Student: The target is a Neisseria toxin-antitoxin system protein, or possibly one domain of it: MDSEAQRRHNRRIASIRTGKAWLMNDSKWQKIFDVVFAETGQQFAKAKMLGDERMYDMRLEIYSEDLRGYSDDWIAGPLKLSEIEYIETVLPPDVCAARLTQAIRERGQYEFEIKDQTLTIYGYL

The starting design is a 94-residue minibinder: DDILIIHQREIGGVTIVYAQVFDEEDRINRVSIYFDGGFLKVDVLNVDNEILSFEKPRDPSEDTELIADLGDGLRLTVVVDPDGRVYLKAEQIN

In silico complex, binder last:
């Protein structure tokens, strides 16, 4: 018997998605995490999940191969990449925003902004 | 009561279970269940962003039952059998 919790959650997520543009797949999240680490050394972010008012601490790492489609987060548990509305991370003070912007744009089409040394990457708008 | 098990993985022959426990308003308590140092451990990030931790010595020869109060009367019962299988039940207690 299919889980009632899973069906209810999936319906809620599907409803929220109808009103938004879905910008990121799992591969794009993996690529942008790699770019951010390579350019800044930053390993942590805060995530806003669809349908949840809270911000969760998140590692900029994909969970191991035995749990695909999730980011690693030891406090909140795994966060599903396809349900990330956006992430925010504070950049080290010596990171040049223009250079990071260029590095991100060289790797693909991403919706992001850098303001006041904070990088925001959008999964949905 | 609604529980979504996201993932189980093995560490030392015993799985770690990640679960989401929904309250009556469909808010999510995020739960991790694992073994460390001979203890059954349950860590929770509840709907109010409180971090709760529960632990109980594991009995490798009999079922181990741990009851975790998640807040607002929501109770999670965790049972681990000697083979390491994890059973979860959530119950709203007013």

Where do they meet?

Tutor: The binder's strands face a target helix carrying Ala5, Gln6, Arg8 and His9, a stretch around Arg54 and Tyr56, and loops that include Leu67, Tyr70 and Ile75 to Pro78. All structures and binding effects here are computed, not measured.

Student: The first round is D1S/L4Y/Q20M. Binder Leu4, on the first strand, rests against target Gln6, while binder Asp1 and Gln20 have no lasting contacts. What happens?

Tutor: The variant is predicted to bind more tightly and becomes the baseline, the design that further replacements build on. Binder Tyr4 keeps that contact and, like Met20, reaches target His9. Binder Ser1 and Ile3 gain backbone hydrogen bonds to target Glu4 and Ser3. Fuller coverage of the helix probably helps, though no single replacement can be credited.

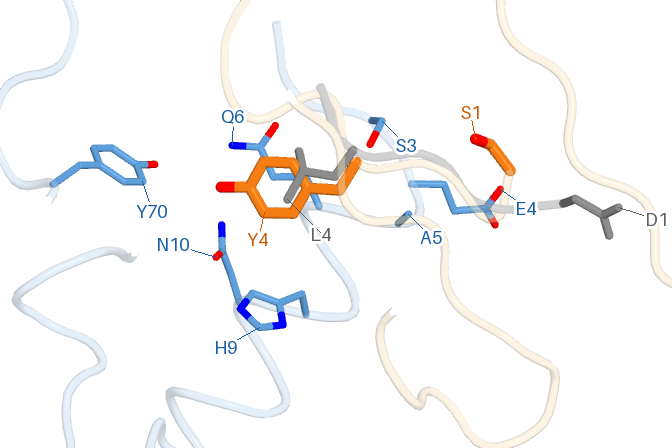
L4Y and D1S near target Glu4, Gln6 and His9, with old side chains gray, new ones orange and target residues blue. In every panel, a dashed line is a polar contact in that particular model; only those that persist from model to model count as bonds in the text.

Student: Next is Y4L/I28Y/D48W. Binder Tyr4 touches target Gln6 and His9; binder Ile28 has a backbone hydrogen bond to target Arg54, which binder Asp48 only grazes.

Tutor: This is predicted to weaken binding greatly, and no reliable bound arrangement emerges. Losing the tyrosine ring or adding two bulky aromatics could be responsible.

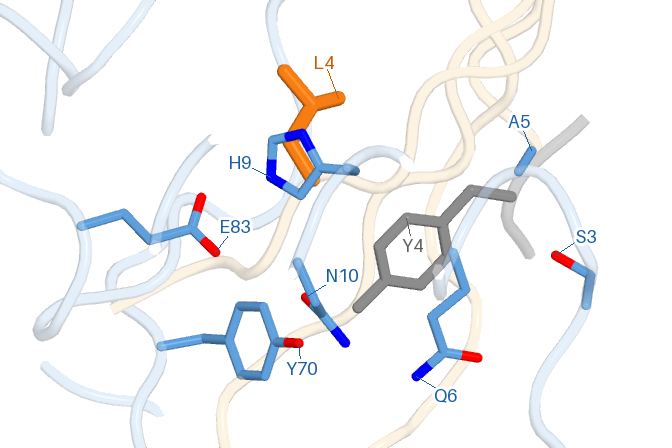
Y4L overlaid on the earlier pose, near target Gln6 and His9.

Student: What about L45F alone? Binder Leu45, on the fourth strand, lies against target Tyr56, Ile75 and Ala76.

Tutor: It is predicted to bind more weakly, so leucine stays. Phenylalanine touches the same residues, so the contacts don't explain it; perhaps a larger, rigid ring fits less comfortably.

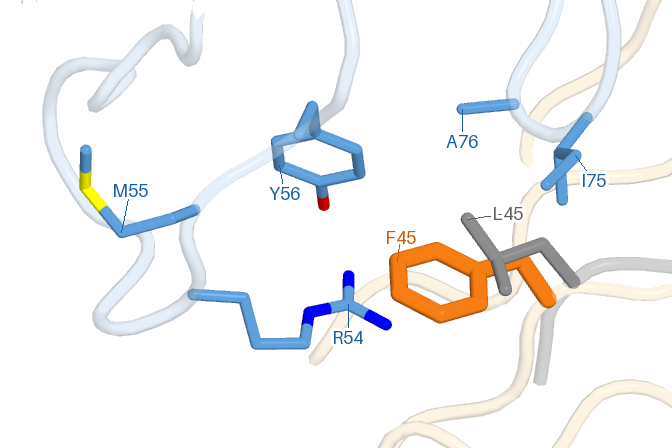
L45F beside target Tyr56, Ile75 and Ala76.

Student: And Y4K/I6V/D26N? Binder Tyr4 covers the helix, Ile6 meets target Tyr70, and binder Asp26 forms a salt bridge with target Arg8.

Tutor: Predicted binding is much weaker, with no dependable placement. Lysine lacks the ring, valine has less reach and asparagine has no charge to pair with arginine; any might contribute.

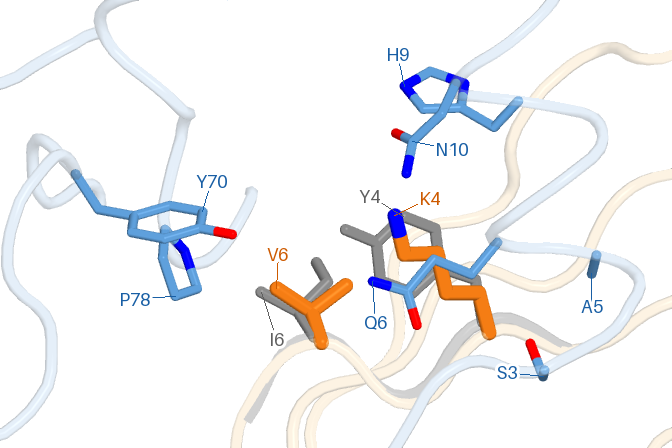
Y4K and I6V overlaid on the earlier pose, near target Gln6, His9 and Tyr70.

Student: Then S1W/F22L/L45F. Binder Ser1 bonds to target Glu4, binder Phe22 contacts target Ala5 and His9, and binder Leu45 sits as before.

Tutor: The set is predicted to weaken binding sharply, leaving the pose uncertain. L45F alone costs less, suggesting that the changes facing the helix add to the loss.

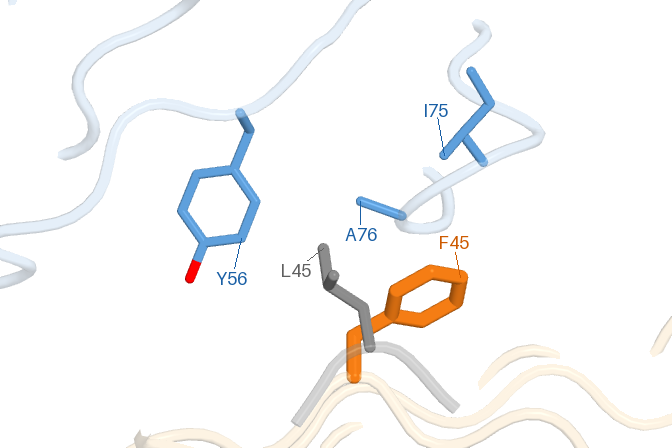
L45F with target Tyr56, Ile75 and Ala76.

Student: How does Y18K/D26L/R30L fare? Binder Tyr18 lies on target Gly77 and Pro78, and binder Asp26 pairs with target Arg8. Binder Arg30 touches target Tyr56, Ala76 and Leu79 and bonds to the Pro78 backbone.

Tutor: It is predicted to bind far more weakly, without a trustworthy pose. Removing a ring, a salt bridge and a hydrogen bond donor together is plausibly too much.

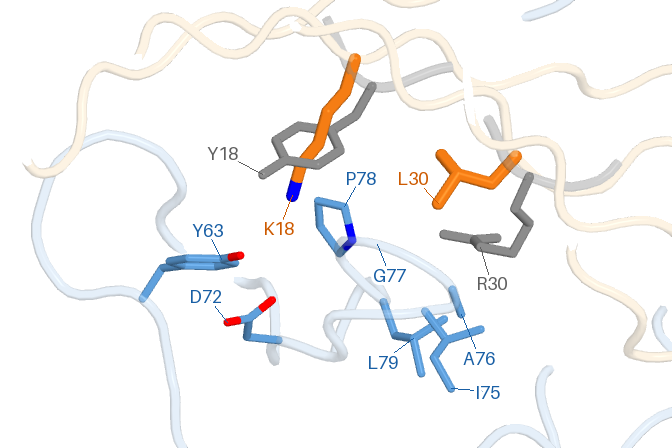
R30L and Y18K overlaid on the earlier pose, near target Ala76, Gly77 and Pro78.

Student: D43E/R85K changes the binder's fourth and eighth strands, where neither residue contacts the target consistently.

Tutor: That is predicted to strengthen binding, and both replacements join the baseline. Each keeps its charge and still makes no lasting contact, so the interface offers no explanation.

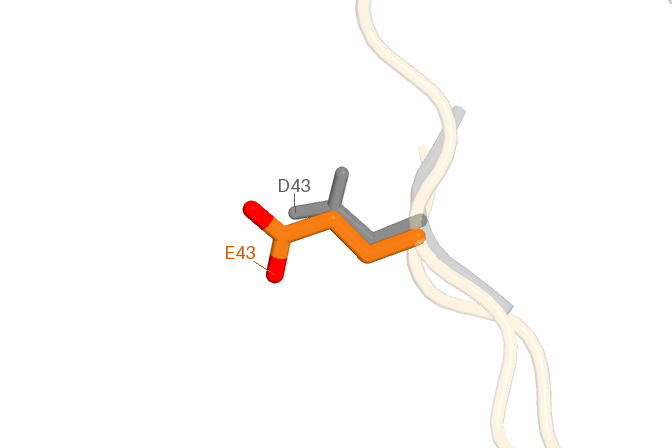
D43E, with no target residue close enough to draw.

Student: Next comes H7L/R30P. Binder His7 touches target Asp66 and Leu67, and binder Arg30 now bonds to the backbone of target Ala76 as well as Pro78.

Tutor: The prediction is much weaker binding. Binder Leu7 keeps only target Leu67, while binder Pro30 loses both hydrogen bonds and the contact with target Leu79. Proline cannot donate those bonds and may also distort the third strand.

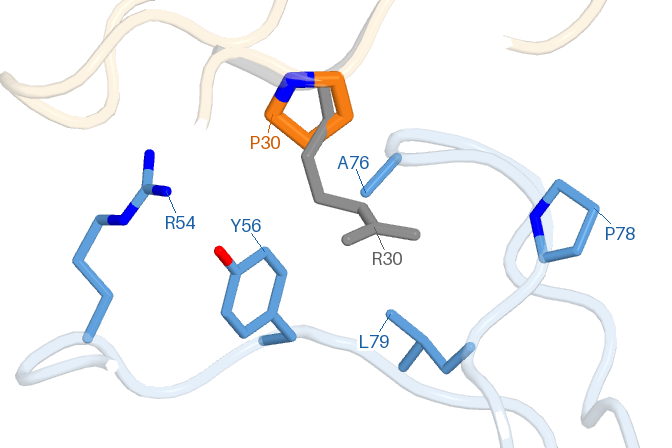
R30P near target Tyr56, Ala76, Pro78 and Leu79.

Student: And Y4E/H7L/V47P? Binder Tyr4 now spans target Ala5, Gln6 and His9. Binder His7 sits as before, and Val47, in a loop, has a backbone bond to target Arg54.

Tutor: This variant is predicted to bind far more weakly. Binder Pro47 keeps the bond and Leu7 touches target Leu67, Tyr70 and Pro78, but binder Glu4 retains only target Gln6. Reduced helix coverage is one plausible cause.

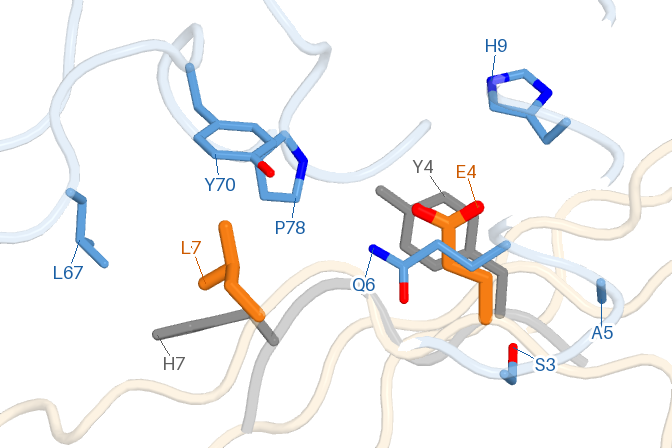
Y4E and H7L near target Gln6, His9, Leu67 and Pro78.

Student: What of I6V/I28L/I51L? These binder isoleucines meet target Tyr70, Arg54 and Ile75 respectively, the middle one through a backbone bond.

Tutor: Together they are predicted to weaken binding greatly, and the binder cannot be placed reliably. All remain hydrophobic, so side-chain shape probably matters somewhere among them.

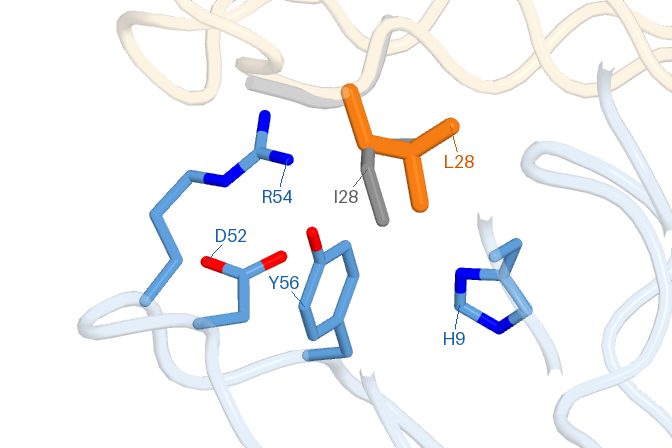
I28L near target His9, Arg54 and Tyr56.

Student: Now H7W/L45W/I51Y. The old binder residues touch, in order, target Asp66 and Leu67, Tyr56 and Ala76, and Ile75.

Tutor: Binding is predicted to be much weaker. Binder Trp7 loses target Asp66, binder Trp45 trades target Tyr56 for a backbone bond to Arg54, and binder Tyr51 has no steady partner. The larger rings may not fit these surfaces.

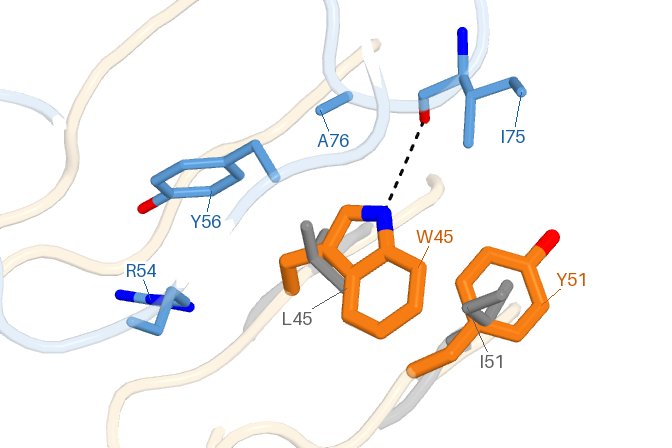
L45W and I51Y near target Arg54, Tyr56, Ile75 and Ala76.

Student: What does H7L do alone, starting from binder His7 against target Asp66 and Leu67?

Tutor: It is predicted to strengthen binding and enters the baseline. Binder Leu7 settles against target Pro78, and binder Arg9 picks up target Leu67. Leucine plausibly suits proline's nonpolar ring. The earlier losses involving H7L therefore point to its companions, R30P and the Y4E/V47P pair.

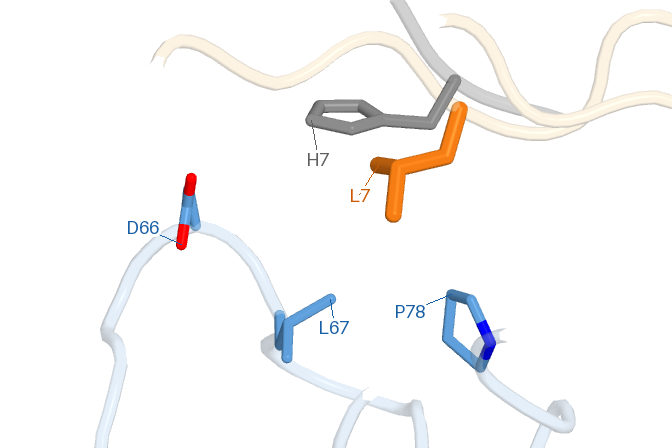
H7L beside target Asp66, Leu67 and Pro78.

Student: Then Y4E/R30L, with binder Tyr4 on the target helix and binder Arg30 bonded to target Ala76 and Pro78?

Tutor: The pair is predicted to bind far more weakly, with no credible pose. Glutamate probably covers the helix poorly, and leucine's side chain cannot hydrogen bond, but their shares cannot be separated.

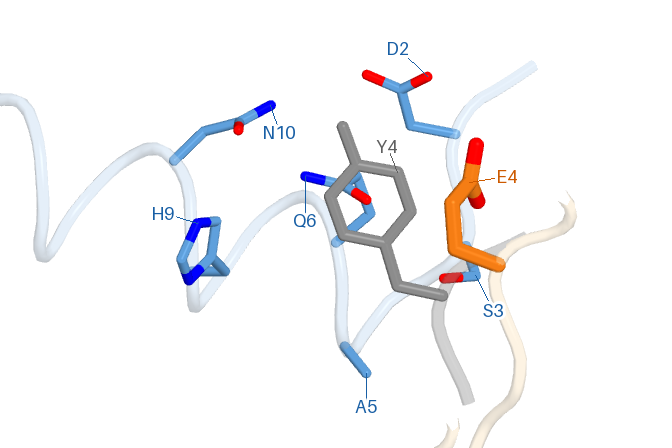
Y4E near target Ala5, Gln6 and His9.

Student: Next is R9Q/R30W/N46D. Binder Arg9 bonds to target Ser64, pairs with Asp66 and touches Leu67. Binder Arg30 holds the same loop, and Asn46 has a backbone bond to target Arg54.

Tutor: This is predicted to weaken binding severely, and the arrangement is unresolved. Losing both arginines' polar interactions is a reasonable suspect, though the new aspartate could also matter.

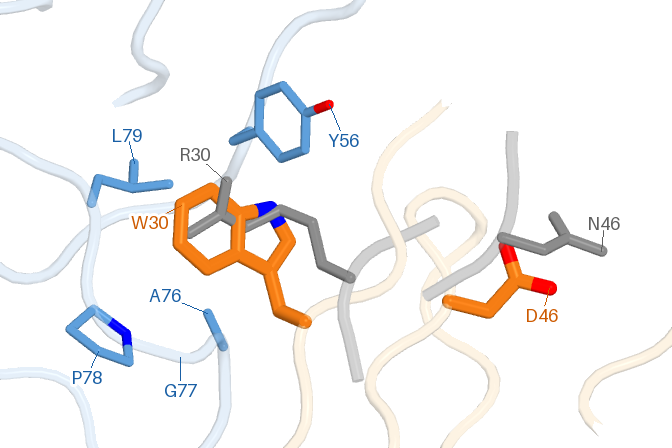
R30W and N46D near target Tyr56, Ala76 and Pro78.

Student: How about I51V? Binder Ile51, on the fifth strand, leans on target Ile75.

Tutor: It is predicted to bind much more weakly. Valine, one carbon smaller, scarcely reaches target Ile75, and binder Tyr18 loses its hydrogen bond and packing with target Asp73. Isoleucine's reach may help seat that whole target loop.

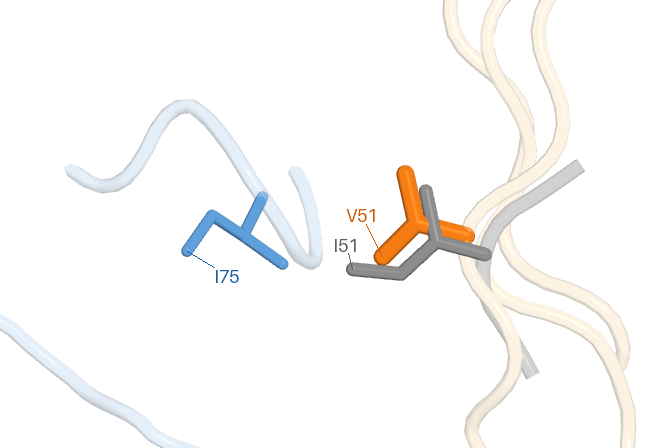
I51V beside target Ile75.

Student: And E10K? Binder Glu10, on the first strand, just brushes target Asp66.

Tutor: Predicted binding is essentially unchanged, so the baseline stays. Lysine is equally peripheral, probably too loosely engaged for the charge reversal to count.

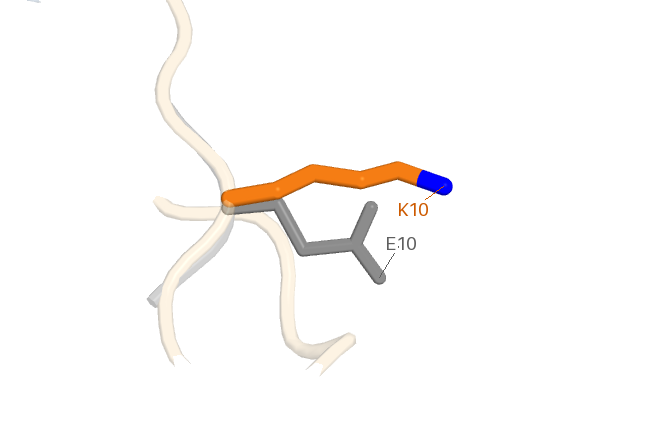
E10K, with no target residue near enough to draw.

Student: What about R9M/Y18R/I28V? Binder Arg9 engages target Ser64, Asp66 and Leu67; binder Tyr18 meets target Asp73, Gly77 and Pro78; binder Ile28 bonds to target Arg54.

Tutor: The set is predicted to weaken binding greatly. Binder Val28 keeps the backbone bond, but Met9 only skims target Asp66. Binder Arg18 gains a salt bridge to target Asp72 and bonds to the Asp73 and Trp74 backbone, yet packs only against Pro78. The gains apparently cannot offset the losses.

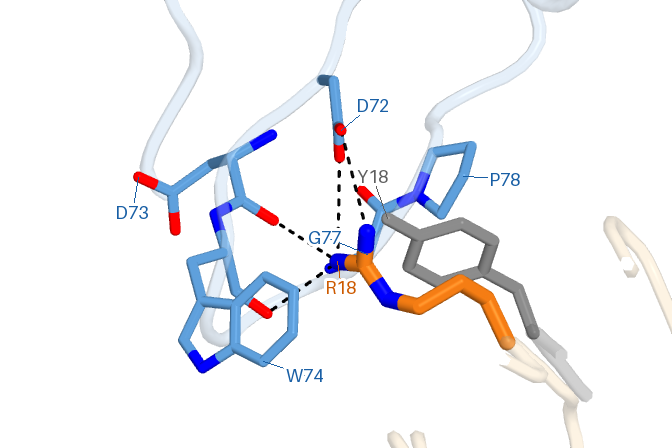
Y18R near target Asp72, Asp73, Trp74 and Pro78.

Student: Which design comes out best overall?

Tutor: The one carrying D1S/L4Y/H7L/Q20M/D43E/R85K, which is predicted to bind far more tightly than the start, with a confidently modelled interface: SDIYIILQREIGGVTIVYAMVFDEEDRINRVSIYFDGGFLKVEVLNVDNEILSFEKPRDPSEDTELIADLGDGLRLTVVVDPDGKVYLKAEQIN

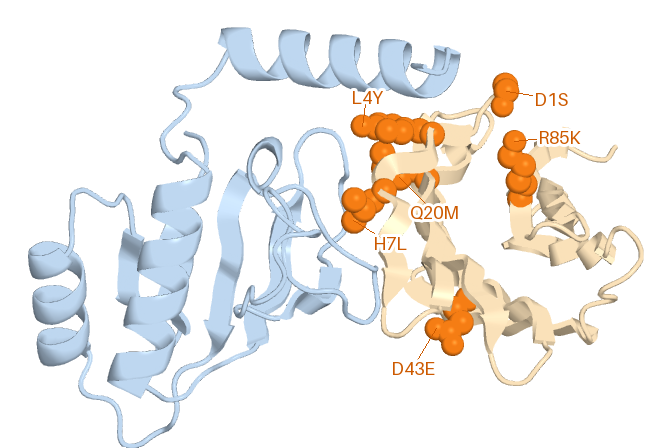
The final complex, with the target pale blue, the binder pale orange and side chains that differ from the start as orange spheres.

Student: So what does this target want from a binder?

Tutor: The predictions favor covering the target helix around His9 with large side chains, here binder Tyr4, Met20 and Phe22, while binder Asp2 and Asp26 pair with target Arg8. Backbone hydrogen bonds from binder positions 28, 46 and 47 hold target Arg54. Along the target loops, they favor binder Arg9, Tyr18 and Arg30, which combine packing with hydrogen bonds, although most of that evidence comes from grouped replacements.

Single replacements give the clearest preferences, all aliphatic: binder Leu7 against target Pro78, binder Leu45 against target Tyr56 and Ala76, and binder Ile51 against target Ile75. In the binder, the predictions argue against shortening position 51, putting aromatics at 45, placing a charge at 4 or giving up arginine at 30.